Interviewer: What is the target, and where does the binder sit on it?

Designer: It is a nuclease A inhibitor family protein from Xanthocytophaga, possibly a single domain of it. The site centers on a loop of aromatic and charged residues, with helix on either side. Every structure and binding effect discussed here comes from computation rather than measurement.

Interviewer: The target sequence is: MNTGENSENSLKQVLLQAAEDLYYPSESDEPFAYFEWDFNGTKPLNEIDVKRFAQQTRQTPVEIQSVDDFFKRVTEVKEWYHEEEIKLVDKFKILKEKIISNLSNVQVYKLGRKEIEAYIVGKTPTGKWAGLSTKLTET

The starting minibinder, 83 residues long, is: SEEAAEALARRKEEYLKRKFEEQYPLLKKYGYDEEAGVLERGYEEFLEQARKDTFSKRFKELGDDLYDVVKENDRVIAEAEAQ

Predicted structure:
């Protein structure tokens, strides 16, 4: 019932609602899930910390991607798109906006190969690291 | 649905074919031989992958990369025609 807990529950609701029924294009269809890491917000987030919170080994490959690059292909209307695809683009634009407006220092950590866990992680107003994750299949 | 995904892939392929046929001769005409070569190689790779599998990551990446090339070529051609 603390103010911080209410803000984080509201963040979870905002992000999950924006991600509802959205699936990032890959060879598999996995929903977005909310996560929050109990991590000292005054310390920079690094690859080792992300792997630890994701329950991965230190040898797991990691690729870091900006939030703009991660969303580039899903927020661009292509010349051959019809209404159905344009609506999906609009949903991804709203999702990206909600992420950027509610979190700071947002980056995307892609863990693994072929079976990838993607973590869109940013800093909450209360100084924690949180965001959305999904699983991708890329072969 | 699978039918919808196939229709989208066909529309993408038809669009990229039309753009290749329009841009390649104009790039050659205006002396953009390197750009014409990039376009041709990208289109050939895209077609070869399309004959194999249109649902793969590679097909999607080749098509998206080719589309980026097509968009830049539209800009380049428009500038050449304005001079």
């Amino acid at each position: 019932m603390n103010t911080g807990e209410n803000s984080e529950n509201s963040l979870k609701q905002v992000l999950l609602q924006a991600a509802e029924d959205l699936y990032y294009p890959s060879e598999s269809d996995e929903p977005f899930a909310y996560f929050e890491w109990d991590f000292n917000g005054t310390k920079p987030l690094n690859e080792i910390d992300v792997k630890r919170f994701a329950q991965q080994t230190r040898q797991t490959p990691v690729e870091i991607q900006s939030v703009d690059d991660f969303f580039k292909r899903v927020t661009e209307v292509k010349e051959w798109y019809h209404e159905e695809e344009i609506k999906l683009v609009d949903k991804f634009k709203i999702l990206k906006e909600k992420i950027i407006s509610n979190l700071s220092n947002v980056q995307v950590y892609k863990l693994g190969r072929k079976e990838i866990e993607a973590y869109i992680v940013g800093k909450t107003p209360t100084g924690k690291w949180a965001g959305l994750s999904t699983k991708l299949t890329e072969t | 649905s699978e039918e919808a995904a196939e229709a989208l892939a066909r529309r993408k392929e038809e669009y990229l074919k039309r753009k290749f046929e329009e841009q390649y001769p104009l790039l050659k005409k205006y002396g953009y031989d390197e750009e014409a070569g990039v376009l041709e190689r990208g289109y050939e790779e895209f077609l070869e992958q399309a004959r194999k599998d249109t649902f793969s990551k590679r097909f999607k990446e080749l098509g998206d990369d080719l589309y980026d090339v097509v968009k830049e070529n539209d800009r380049v051609i428009a500038e050449a025609e304005a001079q």

How do they meet?

Designer: On binder helix 1, L8, R11, K12 and Y15 surround target W80, and R11 also reaches target H82 and E85. On helix 3, Y67 lies against target K78, E79 and W80. Binder D64 and D65 form salt bridges with target R73, binder K71 with target E76, and binder K57 with target E138. This design is the first template, meaning the best so far, from which each variant is made and against which it is judged.

Interviewer: What does E61->D + K71->H do on helix 3?

Designer: Predicted affinity decreases. In the template, K71 pairs with target E76, while E61 only grazes target R73. Losing the lysine's charge may matter, but the variant cannot be placed reliably and the two swaps cannot be separated.

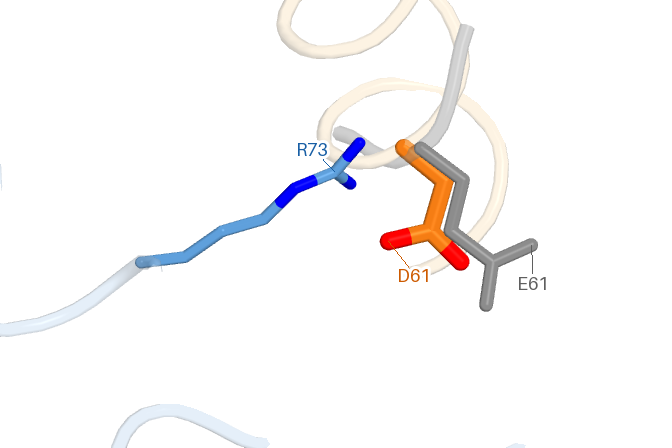
E61->D near target R73, with the old side chain gray, the new one orange and target residues blue. Here and below, any dashes link polar atoms that lie close in one sampled model; a bond that most other predictions lack is treated as absent in the text.

Interviewer: And L8->R + D64->M, one on each binding helix?

Designer: The calculation disfavors it. L8 rests against target W80, Y81 and E85, and D64 bridges to target R73 and K78. The variant's position is uncertain, though adding charge at a hydrophobic contact and removing it from a salt bridge could both hurt.

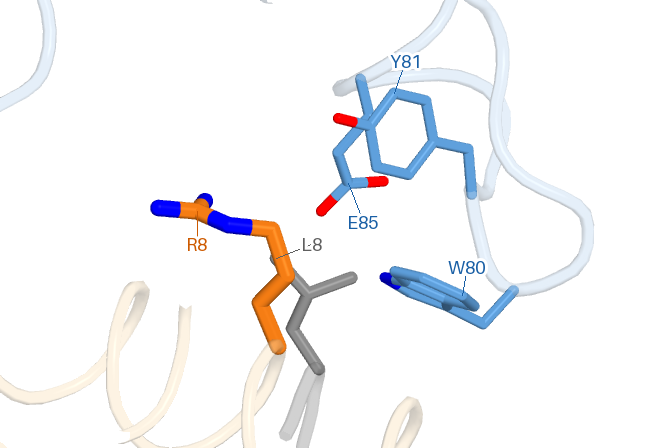
L8->R with target W80, Y81 and E85.

Interviewer: What about K57->Y + Y67->D on helix 3?

Designer: Predicted affinity increases greatly, and this becomes the template. Position 57 trades its salt bridge with target E138 for packing against the target loop of P25, S26 and E27. Position 67 gives up a hydrogen bond to the backbone of target E79, but the aspartate pairs with target K78 and still touches W80, despite the like charge of target E76 nearby. Binder K60 also gains target P25, and binder D68 gains target R73, while L8 and D64 lose some contacts. Either swap, or both, could supply the gain.

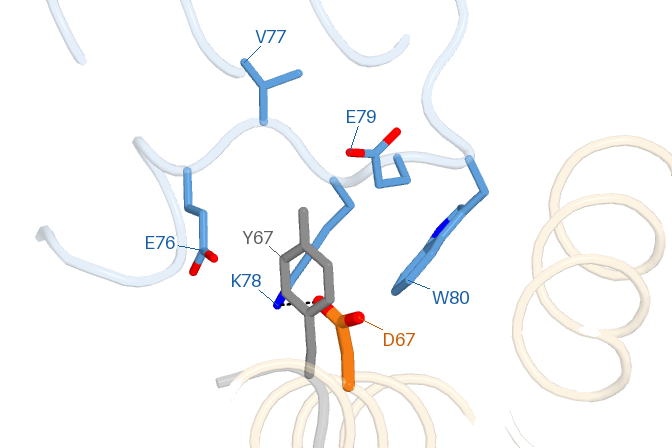
Y67->D beside the target stretch from E76 to W80.

Interviewer: How does R11->D + D64->Y fare?

Designer: It is far inferior by the score. R11 bonds to the backbone of target W80 and pairs with target E85, whereas aspartate makes only a hydrogen bond to target H82. Y64 merely brushes target R73, where D64 packs. The binder shifts and Y57 leaves its target loop, so the damage appears to spread across the interface.

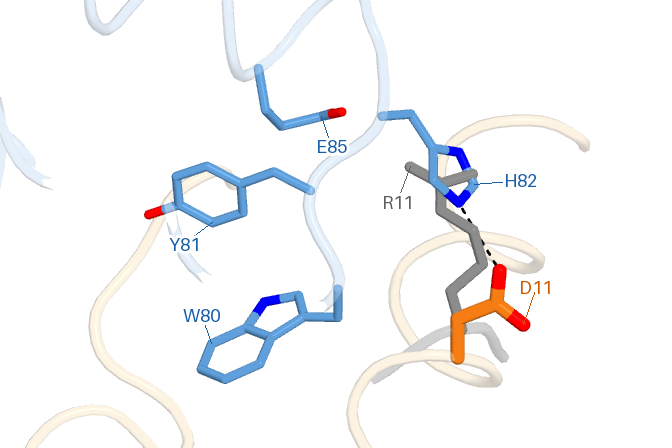
R11->D with target W80, Y81, H82 and E85.

Interviewer: What happens with K12->E + D68->G?

Designer: Predicted affinity decreases sharply. Position 12 still touches target W80, but glycine at 68 loses the salt bridge to target R73. Glycine may also loosen helix 3, and glutamate brings negative charge toward an already acidic loop.

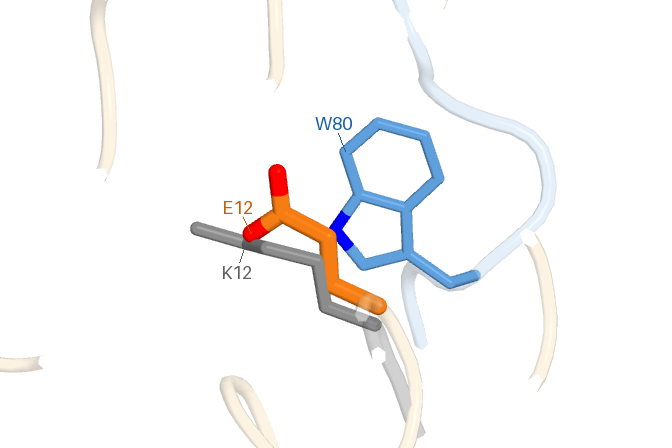
K12->E against target W80.

Interviewer: And Y15->F alone, on helix 1?

Designer: Predicted affinity is essentially unchanged, so the template keeps tyrosine. Both rings lie against target E79 and W80, which suggests the hydroxyl adds little.

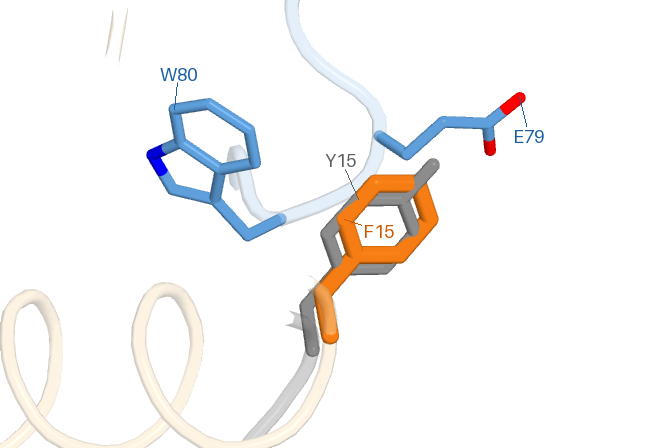
Y15->F with target E79 and W80.

Interviewer: What about L8->E + R11->E on the same helix?

Designer: The pair is strongly disfavored by the calculation. Both original residues contact target E85, the arginine through a salt bridge. Two glutamates would plausibly repel it, although there is no dependable pose to confirm that.

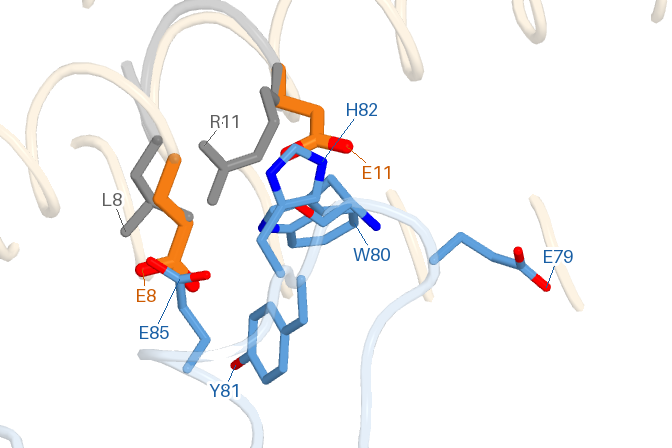
L8->E + R11->E laid onto the template's pose, with target E79, W80, Y81, H82 and E85.

Interviewer: How about K12->T + L47->A?

Designer: This variant is superior by the score and becomes the template. Threonine keeps the lysine's packing against target W80 and adds a hydrogen bond to it. Binder L8, R11 and D64 regain contacts with target Y81, W80 and K78, respectively. Position 47, on helix 2, has no lasting target contact either way, so threonine offers the more visible explanation, but an indirect effect of alanine remains possible.

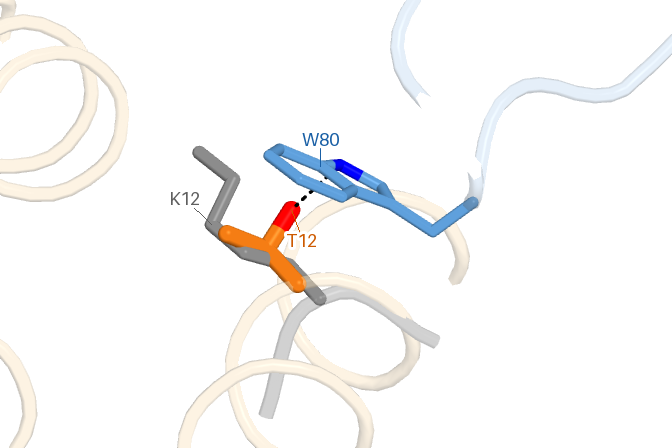
K12->T against target W80.

Interviewer: What comes of R11->I + T12->L?

Designer: A large decrease in predicted affinity. Both template residues hydrogen-bond to target W80, and R11 also pairs with target E85. Hydrocarbon side chains can do neither, which may be why the variant finds no convincing placement.

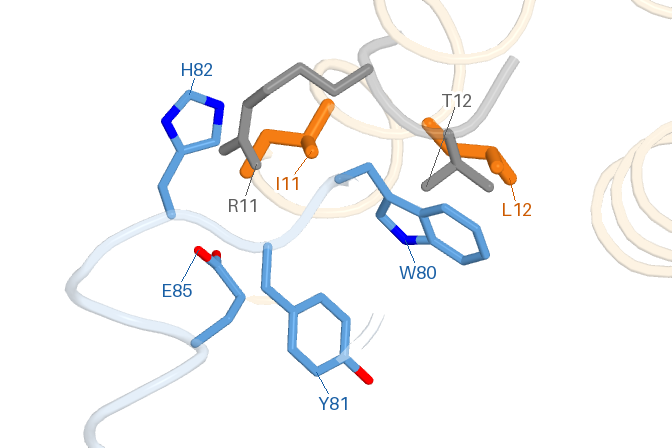
R11->I + T12->L with target W80, Y81, H82 and E85.

Interviewer: And E61->K by itself?

Designer: It is favored by the calculation and joins the template. Either side chain only skims target R73, so the contacts do not explain the gain. One possibility is that a positive charge better suits the largely acidic site at longer range.

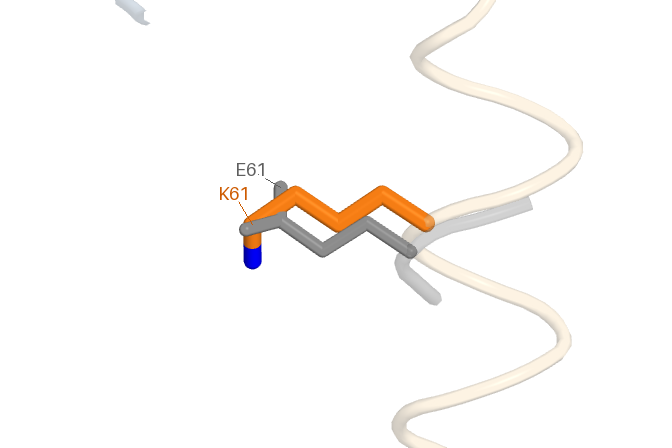
E61->K, with no target residue close enough to be drawn.

Interviewer: What does K61->E + D65->H give?

Designer: A variant inferior by the score. Position 61 returns to glutamate, with no stable contact, undoing a favored swap. Histidine at 65 reduces the salt bridge with target R73 to a glancing touch, which may add to the cost.

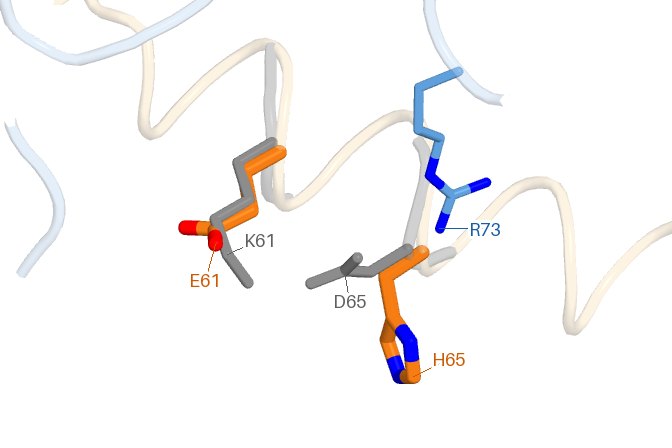
K61->E + D65->H near target R73.

Interviewer: Back on helix 1, what about R11->A + Y15->F?

Designer: Predicted affinity decreases. Alanine still touches target W80 but loses the hydrogen bonds to target W80 and H82 and the salt bridge to E85. F15 packs as tyrosine does and is neutral alone in an earlier template, so the missing arginine is the likely cause.

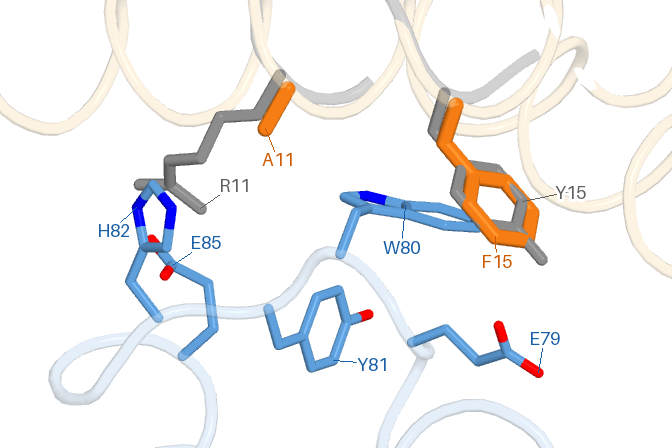
R11->A + Y15->F with target E79, W80, Y81, H82 and E85.

Interviewer: And D64->Y + D68->S on helix 3?

Designer: The calculation disfavors it heavily. Y64 packs against target R73 and K78 and hydrogen-bonds to target E76, but the aspartates' salt bridges to K78 and R73 disappear. Binder K60 also loses target P25, and binder K71 loses target E76. New hydrogen bonds from binder Y15 and Y57 apparently cannot compensate.

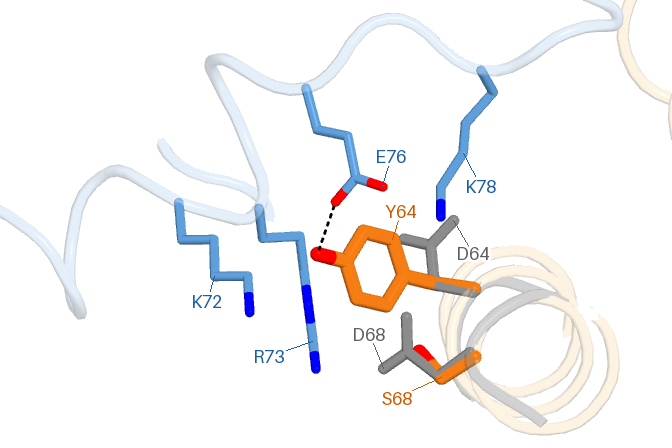
D64->Y + D68->S with target K72, R73, E76 and K78.

Interviewer: How does L8->R + D67->I compare?

Designer: By the score, it is much inferior. In the template, L8 nestles against target Y81 and E85, and D67 pairs with target K78. Isoleucine cannot form that pair, and arginine may fit poorly at 8, but the modelled pose is too uncertain to tell.

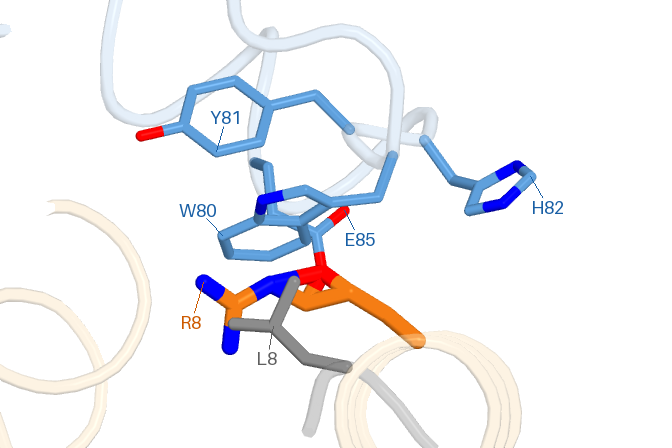
L8->R with target W80, Y81, H82 and E85.

Interviewer: What about D65->S + D68->E?

Designer: It is disfavored by the calculation. Both aspartates pair with target R73. Serine makes no lasting contact, and the longer glutamate turns to target K78, while binder D64 loses its hold on both. This suggests that the placement of an acid matters as well as its charge.

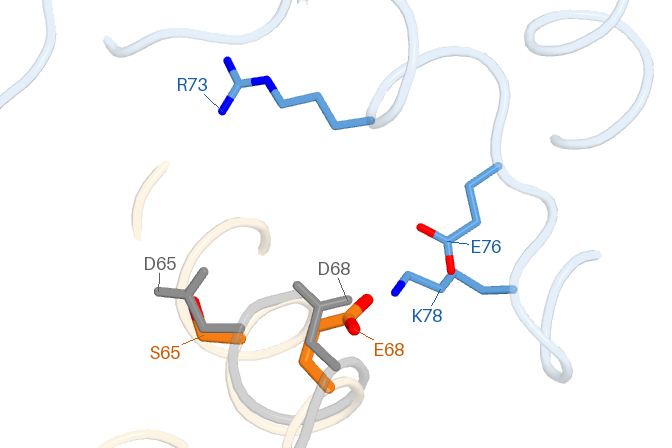
D65->S + D68->E with target R73, E76 and K78.

Interviewer: And L8->I + D65->E?

Designer: Predicted affinity decreases steeply. Isoleucine touches target Y81 and E85 as leucine does, while glutamate at 65 loses the salt bridge and hardly meets target R73. Altered length or branching may spoil the fit, but the contacts do not fully explain so large a drop.

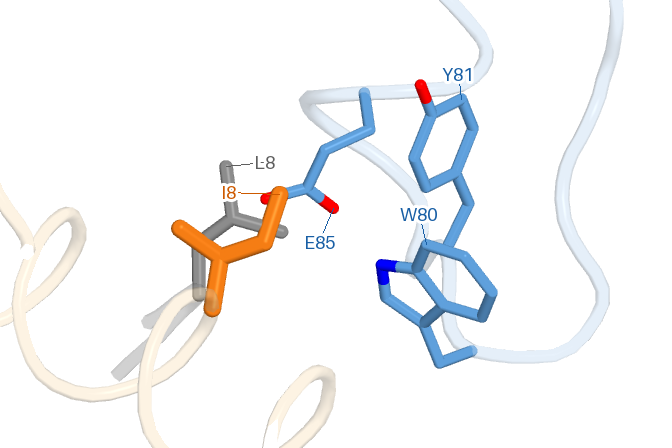
L8->I with target W80, Y81 and E85.

Interviewer: What does Y15->L do?

Designer: It comes out inferior by the score. Leucine still contacts target E79 and W80, and binder L16 and K19 even gain contacts with that pair. Since phenylalanine is tolerated here, a flat aromatic ring probably fits this surface better than a branched chain.

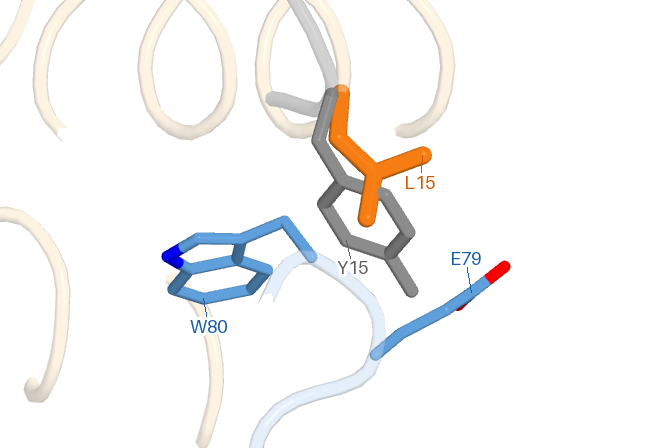
Y15->L with target E79 and W80.

Interviewer: How about D64->W + D68->W?

Designer: Predicted affinity decreases. W64 spreads over target P25, R73 and K78 and hydrogen-bonds to target Y81, while W68 finds no stable partner. Both aspartate salt bridges go, along with contacts from binder R11, K60 and K71. Extra bulk seems a poor substitute for paired charges here.

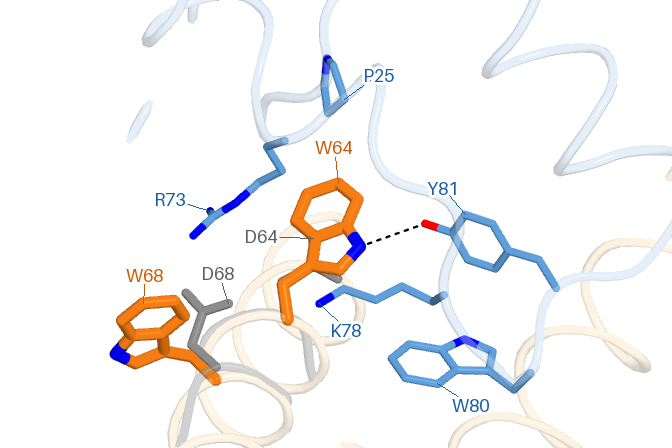
D64->W + D68->W with target P25, R73, K78, W80 and Y81.

Interviewer: Which design is best overall?

Designer: The one carrying K12->T + L47->A + K57->Y + E61->K + Y67->D. It is far superior to the start by the score, and its interface is predicted with confidence. Its sequence is: SEEAAEALARRTEEYLKRKFEEQYPLLKKYGYDEEAGVLERGYEEFAEQARKDTFSYRFKKLGDDLDDVVKENDRVIAEAEAQ

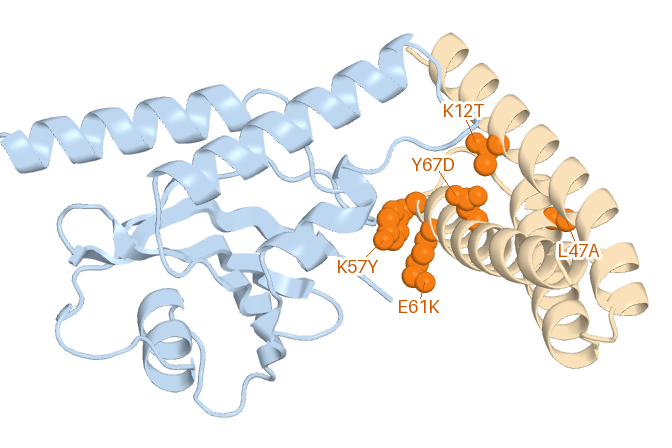
The final complex, with the target pale blue, the binder pale orange and the side chains that differ from the start as orange spheres.

Interviewer: So what does this target want from a binder?

Designer: On helix 1, the predictions favor a close fit around target W80 and its neighbors. That means arginine at 11 to bond with target W80, H82 and E85, an aromatic ring at 15, and leucine at 8 against target Y81. Threonine at 12 adds a hydrogen bond to target W80.

On helix 3, they favor aspartates at 64, 65, 67 and 68 facing target R73 and K78, and lysine at 71 opposite target E76. Binder Y57 and K60 extend the interface to the target loop around P25, and lysine is preferred to glutamate at 61 despite making little contact. Only positions 15 and 61 are changed alone, so the other preferences rest on paired swaps and modelled contacts.

The predictions argue against replacing binder R11, putting acids on the binding face of helix 1, or trading the aspartates on helix 3 for neutral, bulky or longer side chains, even when the replacement touches more of the target.